# Recognizing a MOSC domain with a helical minibinder

A phenylalanine stood on one strand of the target, a bacterial MOSC domain-containing protein, with an isoleucine as its next neighbor. Around this nonpolar pair lay a mixed surface of hydrophobic, polar and charged side chains, which an 89-residue minibinder met through its second helix.

Target sequence: MDPSLLQINQKPKSKGKPGLPKTSTDYAIVSKQGLENDFNNFRSFKKKNDPNMALMLLSYDIIKNLNIEGWPVQPGDLGENLTFNNIDYSKFSPLQQYRVGEIEMEISFICDPCMTLKHLPYIGNEKVKDFIKTLVGRRGWYARVLKPGKIRKGDLLKKI

Starting binder sequence: GLEEVIKELLPIIEKLKNKSQDKSVPIDARMAYNKARSKAEEIARNIKIYMEDKEAGAPESKLVKQMKQIKKDMKELEKLIEKAEKLDQ

The predicted pose of the binder on its target:
């Protein structure tokens, strides 16, 4: 099976409660700043929309492994914009370039665990520290957008 | 040159990755190693961006700012590694 885009996840700018689930979508428009309909407080206010962090990605094998370990994680729950299938997380490394649909992106660096994960209904304040500890080394990757464009669920992930 | 700096960072990144995933290492040290790994990867990324911007003819003022930040980040990386190693004792 070829690596492909399993799910596109975004969180619109919201004045509401933290922890509202990300909305999945069948397609998205991607600019140099990331998904047009995605808002992230950390990137916006702490990192001033750093283009190196325009997208966050994760492979589904991590989600499956977390499920085996007893965490009922679903695609998008870890804050990733792009959930990829049919590729091992170990295949990603810095400076690799990929095409997905119309876009080209380049892997930047790993994501740190984030306390906002406490807003997942199965985590909460009690379990968030243990959850963050289990995510060390497998929380996902940031990527920058080399070529803007459209992406769709099912688009192939091609290394370039 | 800067390509040599990236080449030197790659084995450092690999060592930090391995330490952050080594179950015999205390969890607080593993978290600190992971943070150092993230900073080292960010530095490698920013060095590549600097090189690309220079080749594309970016203004000298932008290049000076980028290099100043890279040097600051290299010093921070050293401190993050030192902290992780102290926690690993």
């Amino acid at each position: 099976m070829d690596p492909s885009l399993l799910q596109i996840n975004q969180k619109p700018k919201s004045k509401g409660k933290p922890g509202l689930p990300k909305t999945s979508t069948d397609y998205a428009i991607v600019s140099k700043q990331g998904l047009e309909n995605d808002f992230n407080n950390f990137r916006s206010f702490k990192k001033k929309n750093d283009p190196n962090m325009a997208l966050m990605l994760l492979s589904y094998d991590i989600i499956k492994n977390l499920n085996i370990e007893g965490w009922p994680v679903q695609p998008g729950d870890l804050g990733e914009n792009l959930t990829f299938n049919n590729i091992d997380y170990s295949k990603f490394s810095p400076l690799q370039q990929y095409r997905v649909g119309e876009i080209e992106m380049e892997i930047s660096f790993i994501c740190d665990p984030c306390m906002t994960l406490k807003h997942l209904p199965y985590i909460g304040n009690e379990k968030v520290k243990d959850f963050i500890k289990t995510l060390v080394g497998r929380r996902g990757w940031y990527a920058r957008v080399l070529k803007p464009g459209k992406i769709r669920k099912g688009d192939l992930l091609k290394k370039i | 040159g800067l390509e040599e700096v990236i080449k030197e960072l790659l084995p450092i990144i690999e060592k930090l990755k391995n330490k952050s995933q080594d179950k015999s290492v205390p969890i607080d040290a593993r978290m600190a190693y992971n943070k150092a790994r993230s900073k080292a990867e960010e530095i490698a990324r920013n060095i590549k961006i600097y090189m690309e911007d220079k080749e594309a003819g970016a203004p000298e003022s932008k290049l000076v700012k980028q290099m100043k930040q890279i040097k600051k980040d290299m010093k921070e990386l050293e401190k993050l590694i030192e902290k992780a190693e102290k926690l690993d004792q």

The structures and binding effects described here, however plausible, were computed rather than measured. Each variant made one swap in the working design, meaning the best binder up to that point, and was compared with it.

## The strands bearing target R144 and F109

In the R45→L variant, predicted recognition of the target was far better. The binder's arginine had formed a salt bridge with target E106, but it also held a positive charge close to target R144. Leucine gave up the bridge, stayed against target N52 and R144, and added contact with L95 and S108, while binder I49 settled against R144. Relief of charge repulsion probably outweighed the lost ion pair. The swap entered the working design.

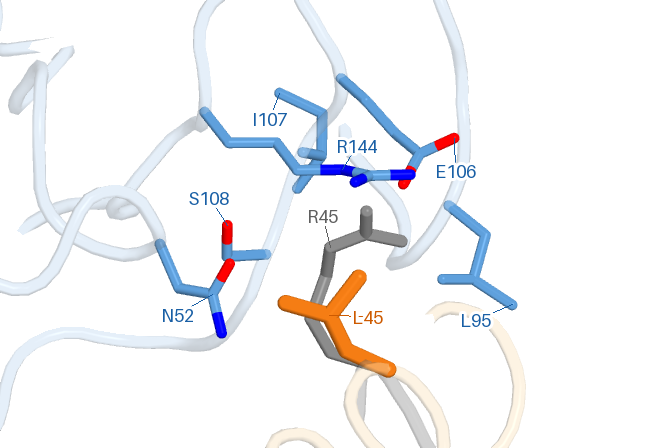
R45→L is shown with the old side chain in gray, the new one in orange, and target residues including L95, E106, S108 and R144 in blue. Here and below, any dashes link polar atoms that lie close in one sampled model; the discussion ignores those that don't recur across predictions.

Once E42→W was introduced, the modelled interaction weakened sharply. Tryptophan lay against target F109, as glutamate had, but binder N46 lost its hydrogen bond to target N52. The bulky indole found no new partner and may have disturbed the fit of the helix. E42 was retained.

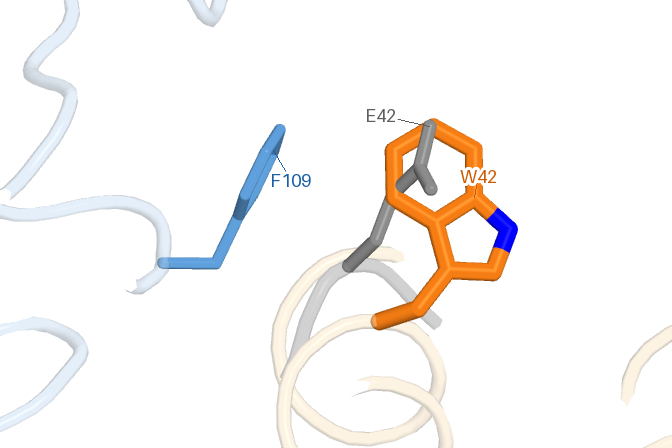
E42→W is shown beside target F109.

## The first helix of the binder

For S20→V, the computed binding verdict was neutral. Serine had only grazed target V136, and valine merely brushed V136 and G137. The position seemed too peripheral for added hydrophobic surface to help, and serine stayed.

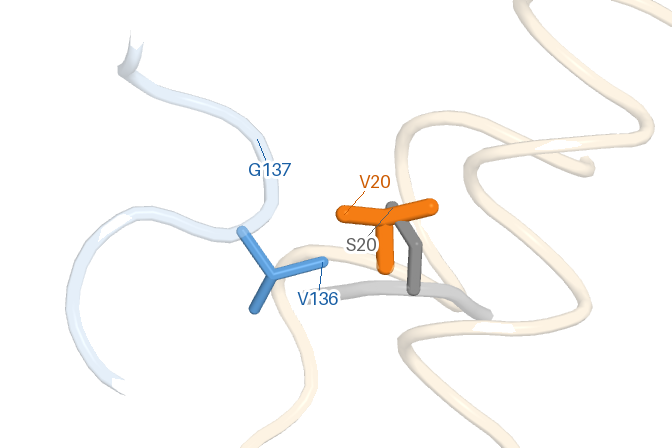
S20→V is shown near target V136 and G137.

With L10→F, the modelled complex seemed more tightly bound. Leucine had made no lasting contact with the target, whereas phenylalanine reached target L95. The larger ring plausibly extended the nonpolar patch where binder L45 already met that residue. F10 was carried forward with L45.

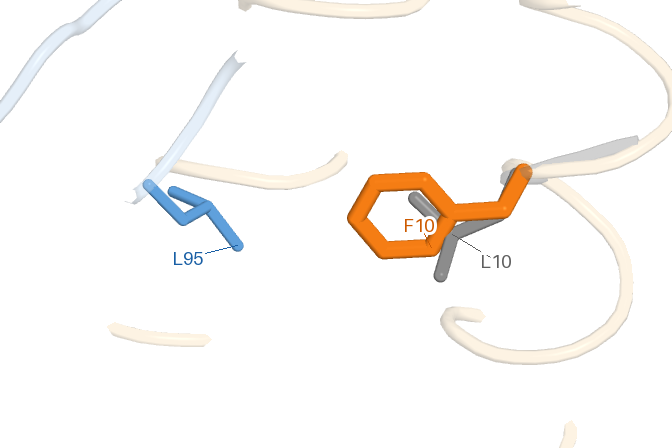
L10→F is shown with target L95.

## The middle and end of the second helix

In the E41→F variant, predicted recognition was far poorer than in the working design. Glutamate had nestled among target P94, F109, I110 and W141 and made a hydrogen bond to the I110 backbone. With phenylalanine, the binder could not be placed reliably, so its new contacts were unknown. Despite the hydrophobic surroundings, a broad ring unable to form that bond probably fitted badly. The swap was dropped.

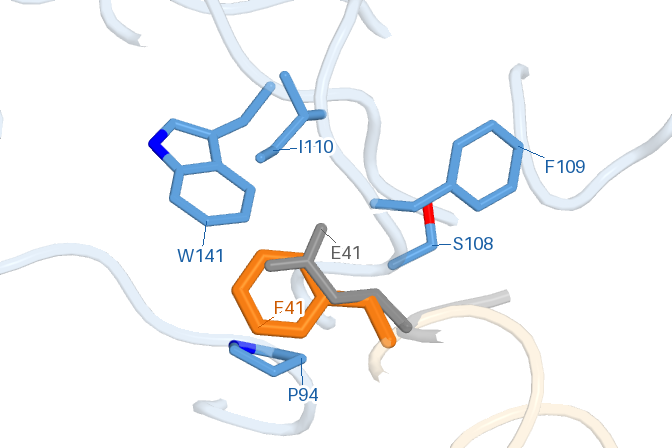
E41→F is shown among target P94, F109, I110 and W141.

In the L45→S variant, recognition was predicted to remain intact. Serine kept only target S108 from leucine's partners, and binder M31 left target V136, although binder K48 gained packing against target E106. That so small a residue sufficed suggested that the earlier gain owed more to removing arginine than to leucine's packing. The working design kept L45.

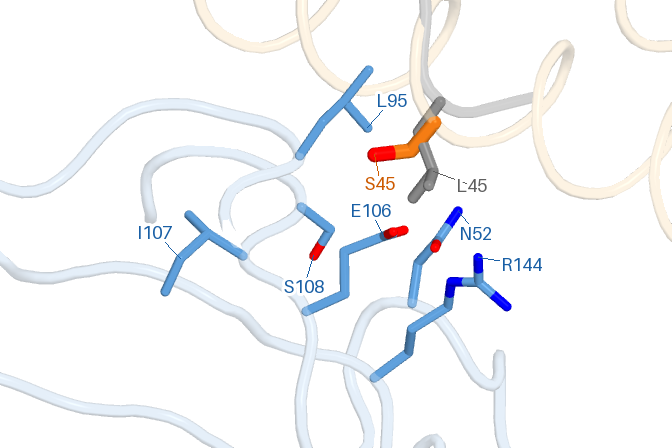
L45→S is shown with target N52, L95, S108 and R144.

Once I49→N was introduced, the computed interaction became much weaker. Asparagine replaced isoleucine's packing against target R144 with a hydrogen bond to it. Meanwhile, binder L45 lost contact with that arginine, and binder E52 lost its salt bridge to it. The new bond apparently could not repay the loss of these surrounding interactions, and I49 remained.

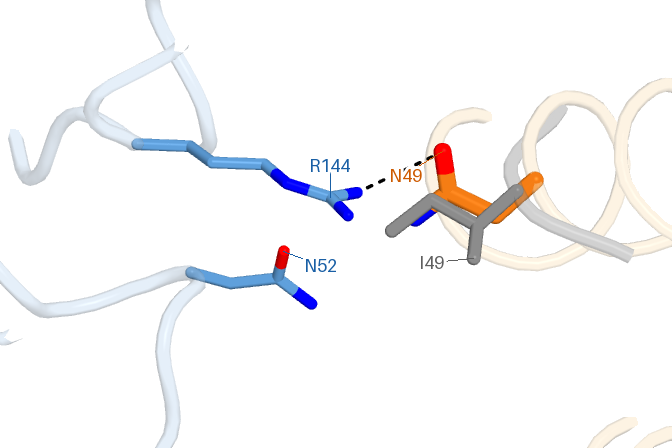
I49→N is shown beside target N52 and R144.

## The charged flanks at target D112 and R144

For S38→R, the predicted binding verdict was favorable. Serine had touched target I110 and hydrogen-bonded to its backbone. Arginine surrendered that bond but lay across both F109 and I110 and formed a salt bridge with target D112, despite approaching the positive target K47. Either the wider packing or the ion pair could have explained the gain. R38 joined F10 and L45 in the working design.

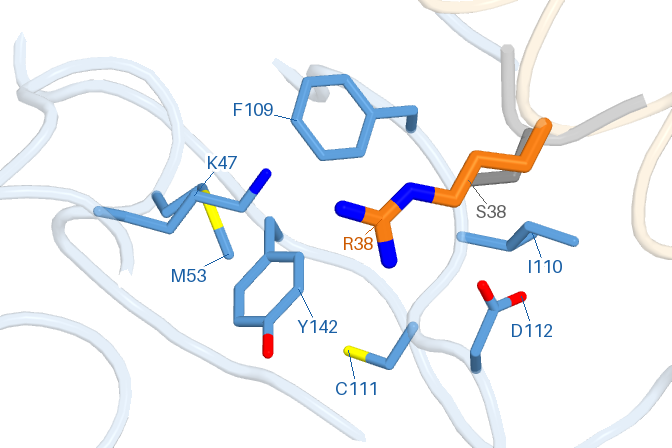
S38→R is shown with target K47, F109, I110 and D112.

With I49→E, the modelled complex seemed more loosely bound. Isoleucine by now only skimmed target N52 and R144, and glutamate found no stable partner, even with that arginine nearby. Binder L45 also lost its packing against R144, as did binder K48 against target E106. Position 49 may have served mainly to support its neighbors, a role that neither polar replacement filled. Isoleucine was kept.

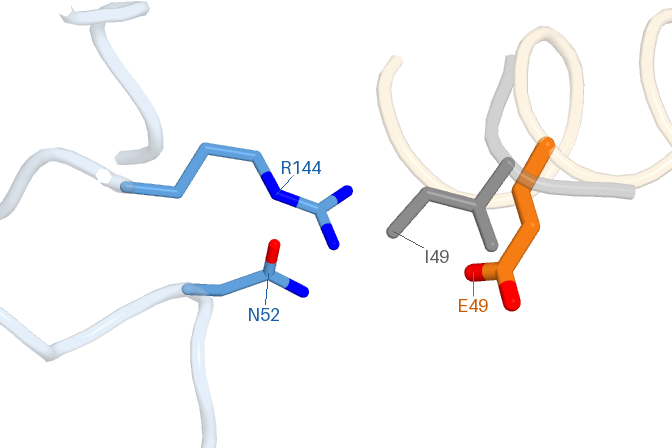
I49→E is shown near target N52 and R144.

## The rim at target K133 and the binder's third helix

In the I27→D variant, predicted recognition was about equal to that of the working design. Aspartate preserved isoleucine's contact with target K133 and added a salt bridge to it. The cost of drawing the charges out of water may have cancelled their attraction. The swap was not adopted.

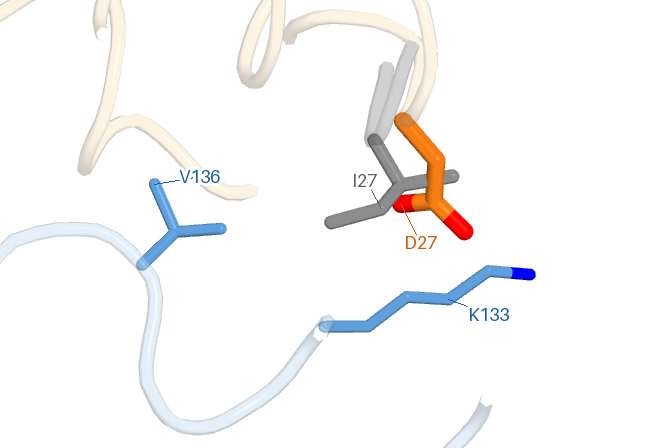
I27→D is shown with target K133 and V136.

In the M74→L variant, computed recognition was essentially unchanged. Neither side chain made steady contact with the target from this position in the third helix. Binder R38 gained packing against target D112 without evident benefit, and M74 stayed.

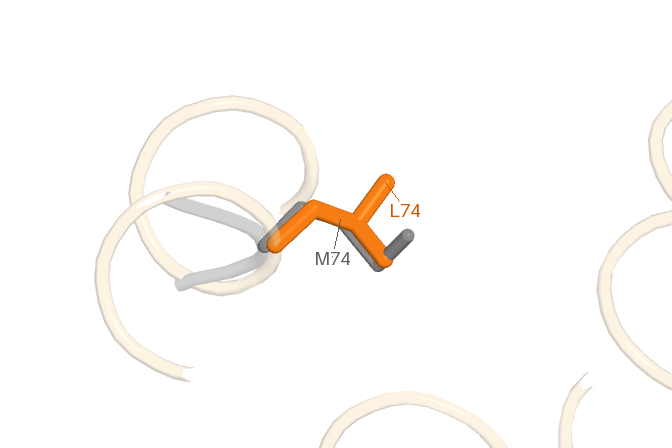
M74→L is shown with no target residue close enough to be drawn.

## Around target F109 and I110

Once E42→V was introduced, the predicted interaction persisted much as before. Valine took over the contact with target F109. Binder K17 and R38 gained hydrogen bonds to the target backbone, while binder L45 slipped from target R144. The negative charge thus appeared dispensable, pointing to bulk as the likelier trouble with tryptophan. E42 remained in place.

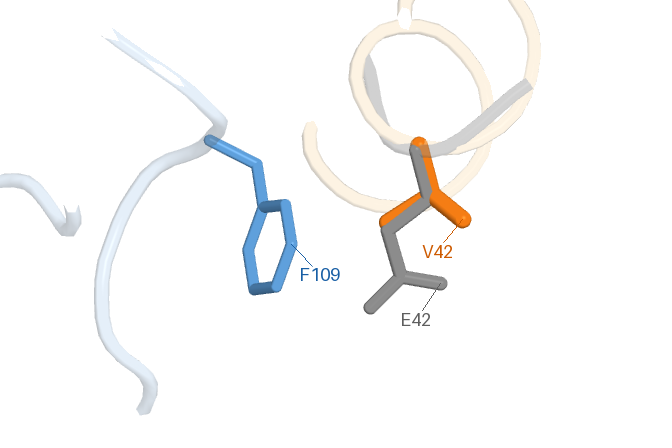
E42→V is shown beside target F109.

For R38→H, the modelled binding verdict was neutral. Histidine still covered target F109 and I110, exchanged the salt bridge with D112 for packing and a hydrogen bond, and avoided the like-charge approach to target K47. A full positive charge seemed unnecessary, although the working design kept arginine.

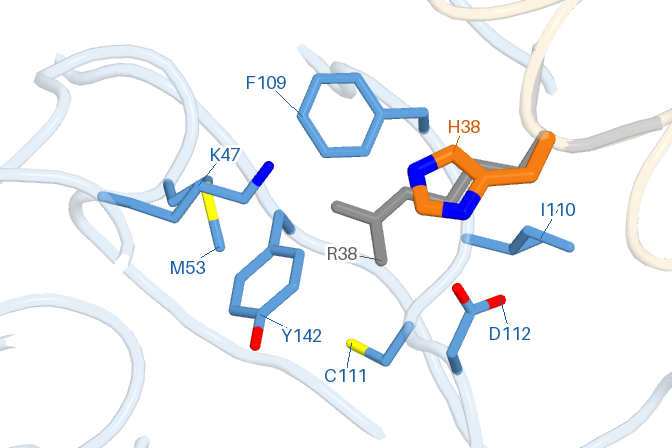
R38→H is shown with target K47, F109, I110 and D112.

With E41→Q, the computed complex seemed just as tightly bound. Glutamine reproduced the contacts with target P94, F109, I110 and W141, including the backbone hydrogen bond. Set beside the phenylalanine result, this implied that shape and hydrogen bonding mattered more than charge. Glutamate was retained.

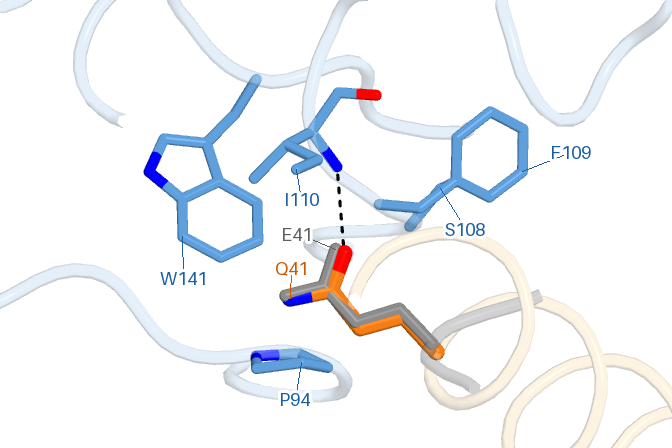
E41→Q is shown among target P94, F109, I110 and W141.

In the R37→E variant, expected recognition roughly matched that of the working design. Both side chains rested against target I110, presumably through their aliphatic stems, which would explain the tolerance for a reversed charge. Binder R38 gained a hydrogen bond to the I110 backbone, but the swap was not carried forward.

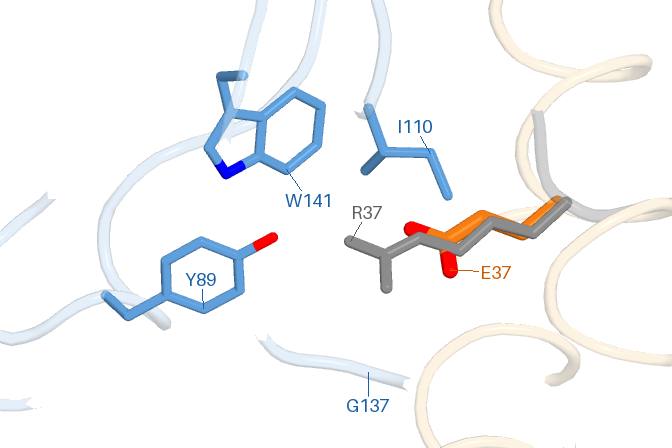
R37→E is shown with target Y89, I110, G137 and W141.

## The loops bearing target V136 and D112

In the R30→S variant, predicted recognition was intact. The long arginine and the short serine each made only glancing contact with target V136, so there was apparently little to lose. R30 stayed.

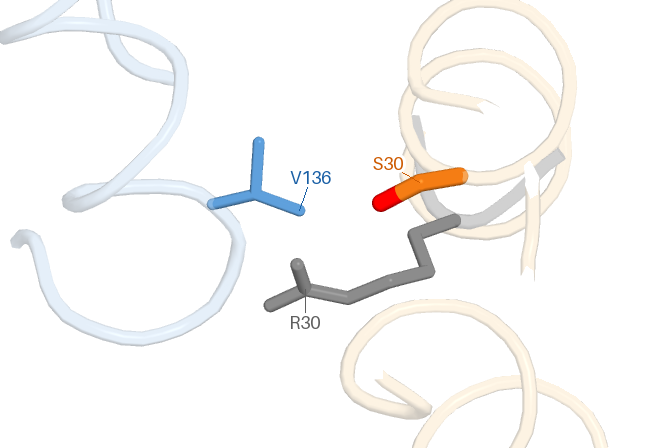
R30→S is shown near target V136.

Once R38→Q was introduced, the modelled interaction held at about the same strength. Glutamine lost both the salt bridge to target D112 and the repulsion from target K47, kept contact with F109 and I110, and hydrogen-bonded to the I110 backbone. Arginine, histidine and glutamine all reached F109, which serine had not, making that contact the likeliest shared advantage. Arginine was kept.

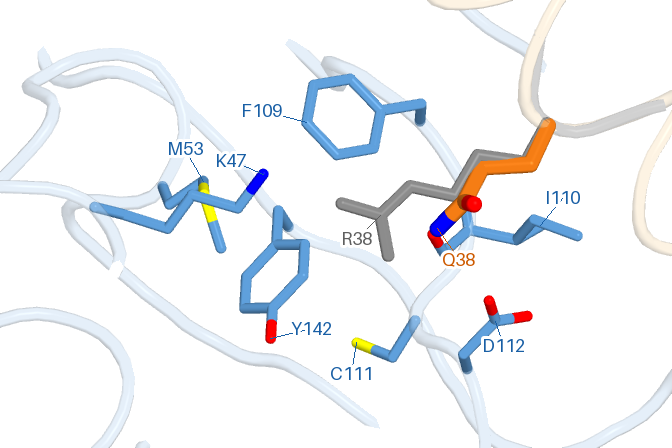
R38→Q is shown with target K47, F109, I110 and D112.

## The interface as a whole

The best design overall was L10→F/S38→R/R45→L, which had a confidently modelled interface and was predicted to bind far better than the starting binder.

Final binder sequence: GLEEVIKELFPIIEKLKNKSQDKSVPIDARMAYNKARRKAEEIALNIKIYMEDKEAGAPESKLVKQMKQIKKDMKELEKLIEKAEKLDQ

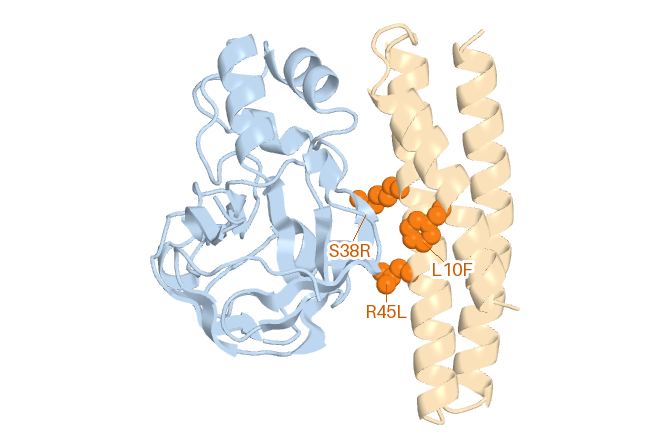
The final complex is shown with the target in pale blue, the binder in pale orange, and the side chains of L10→F/S38→R/R45→L as orange spheres.

The predictions favored a second helix laid across target F109 and I110, supported from the first helix by a phenylalanine at binder position 10 that reached target L95. Binder position 38 did best with a polar side chain long enough to cover F109, charged or not. Position 41 suited glutamate or glutamine, slender enough to pack among nonpolar residues while bonding to the I110 backbone. Near target R144, the preference was for an uncharged residue at binder position 45 and isoleucine at 49, with binder K48 and E52 supplying salt bridges to target E106 and R144, respectively.

The same predictions argued against arginine at binder position 45, phenylalanine at 41, tryptophan at 42, and asparagine or glutamate at 49. They offered no clear reward for an added salt bridge to target K133 or for the swaps tried at binder positions 20, 30, 37 and 74.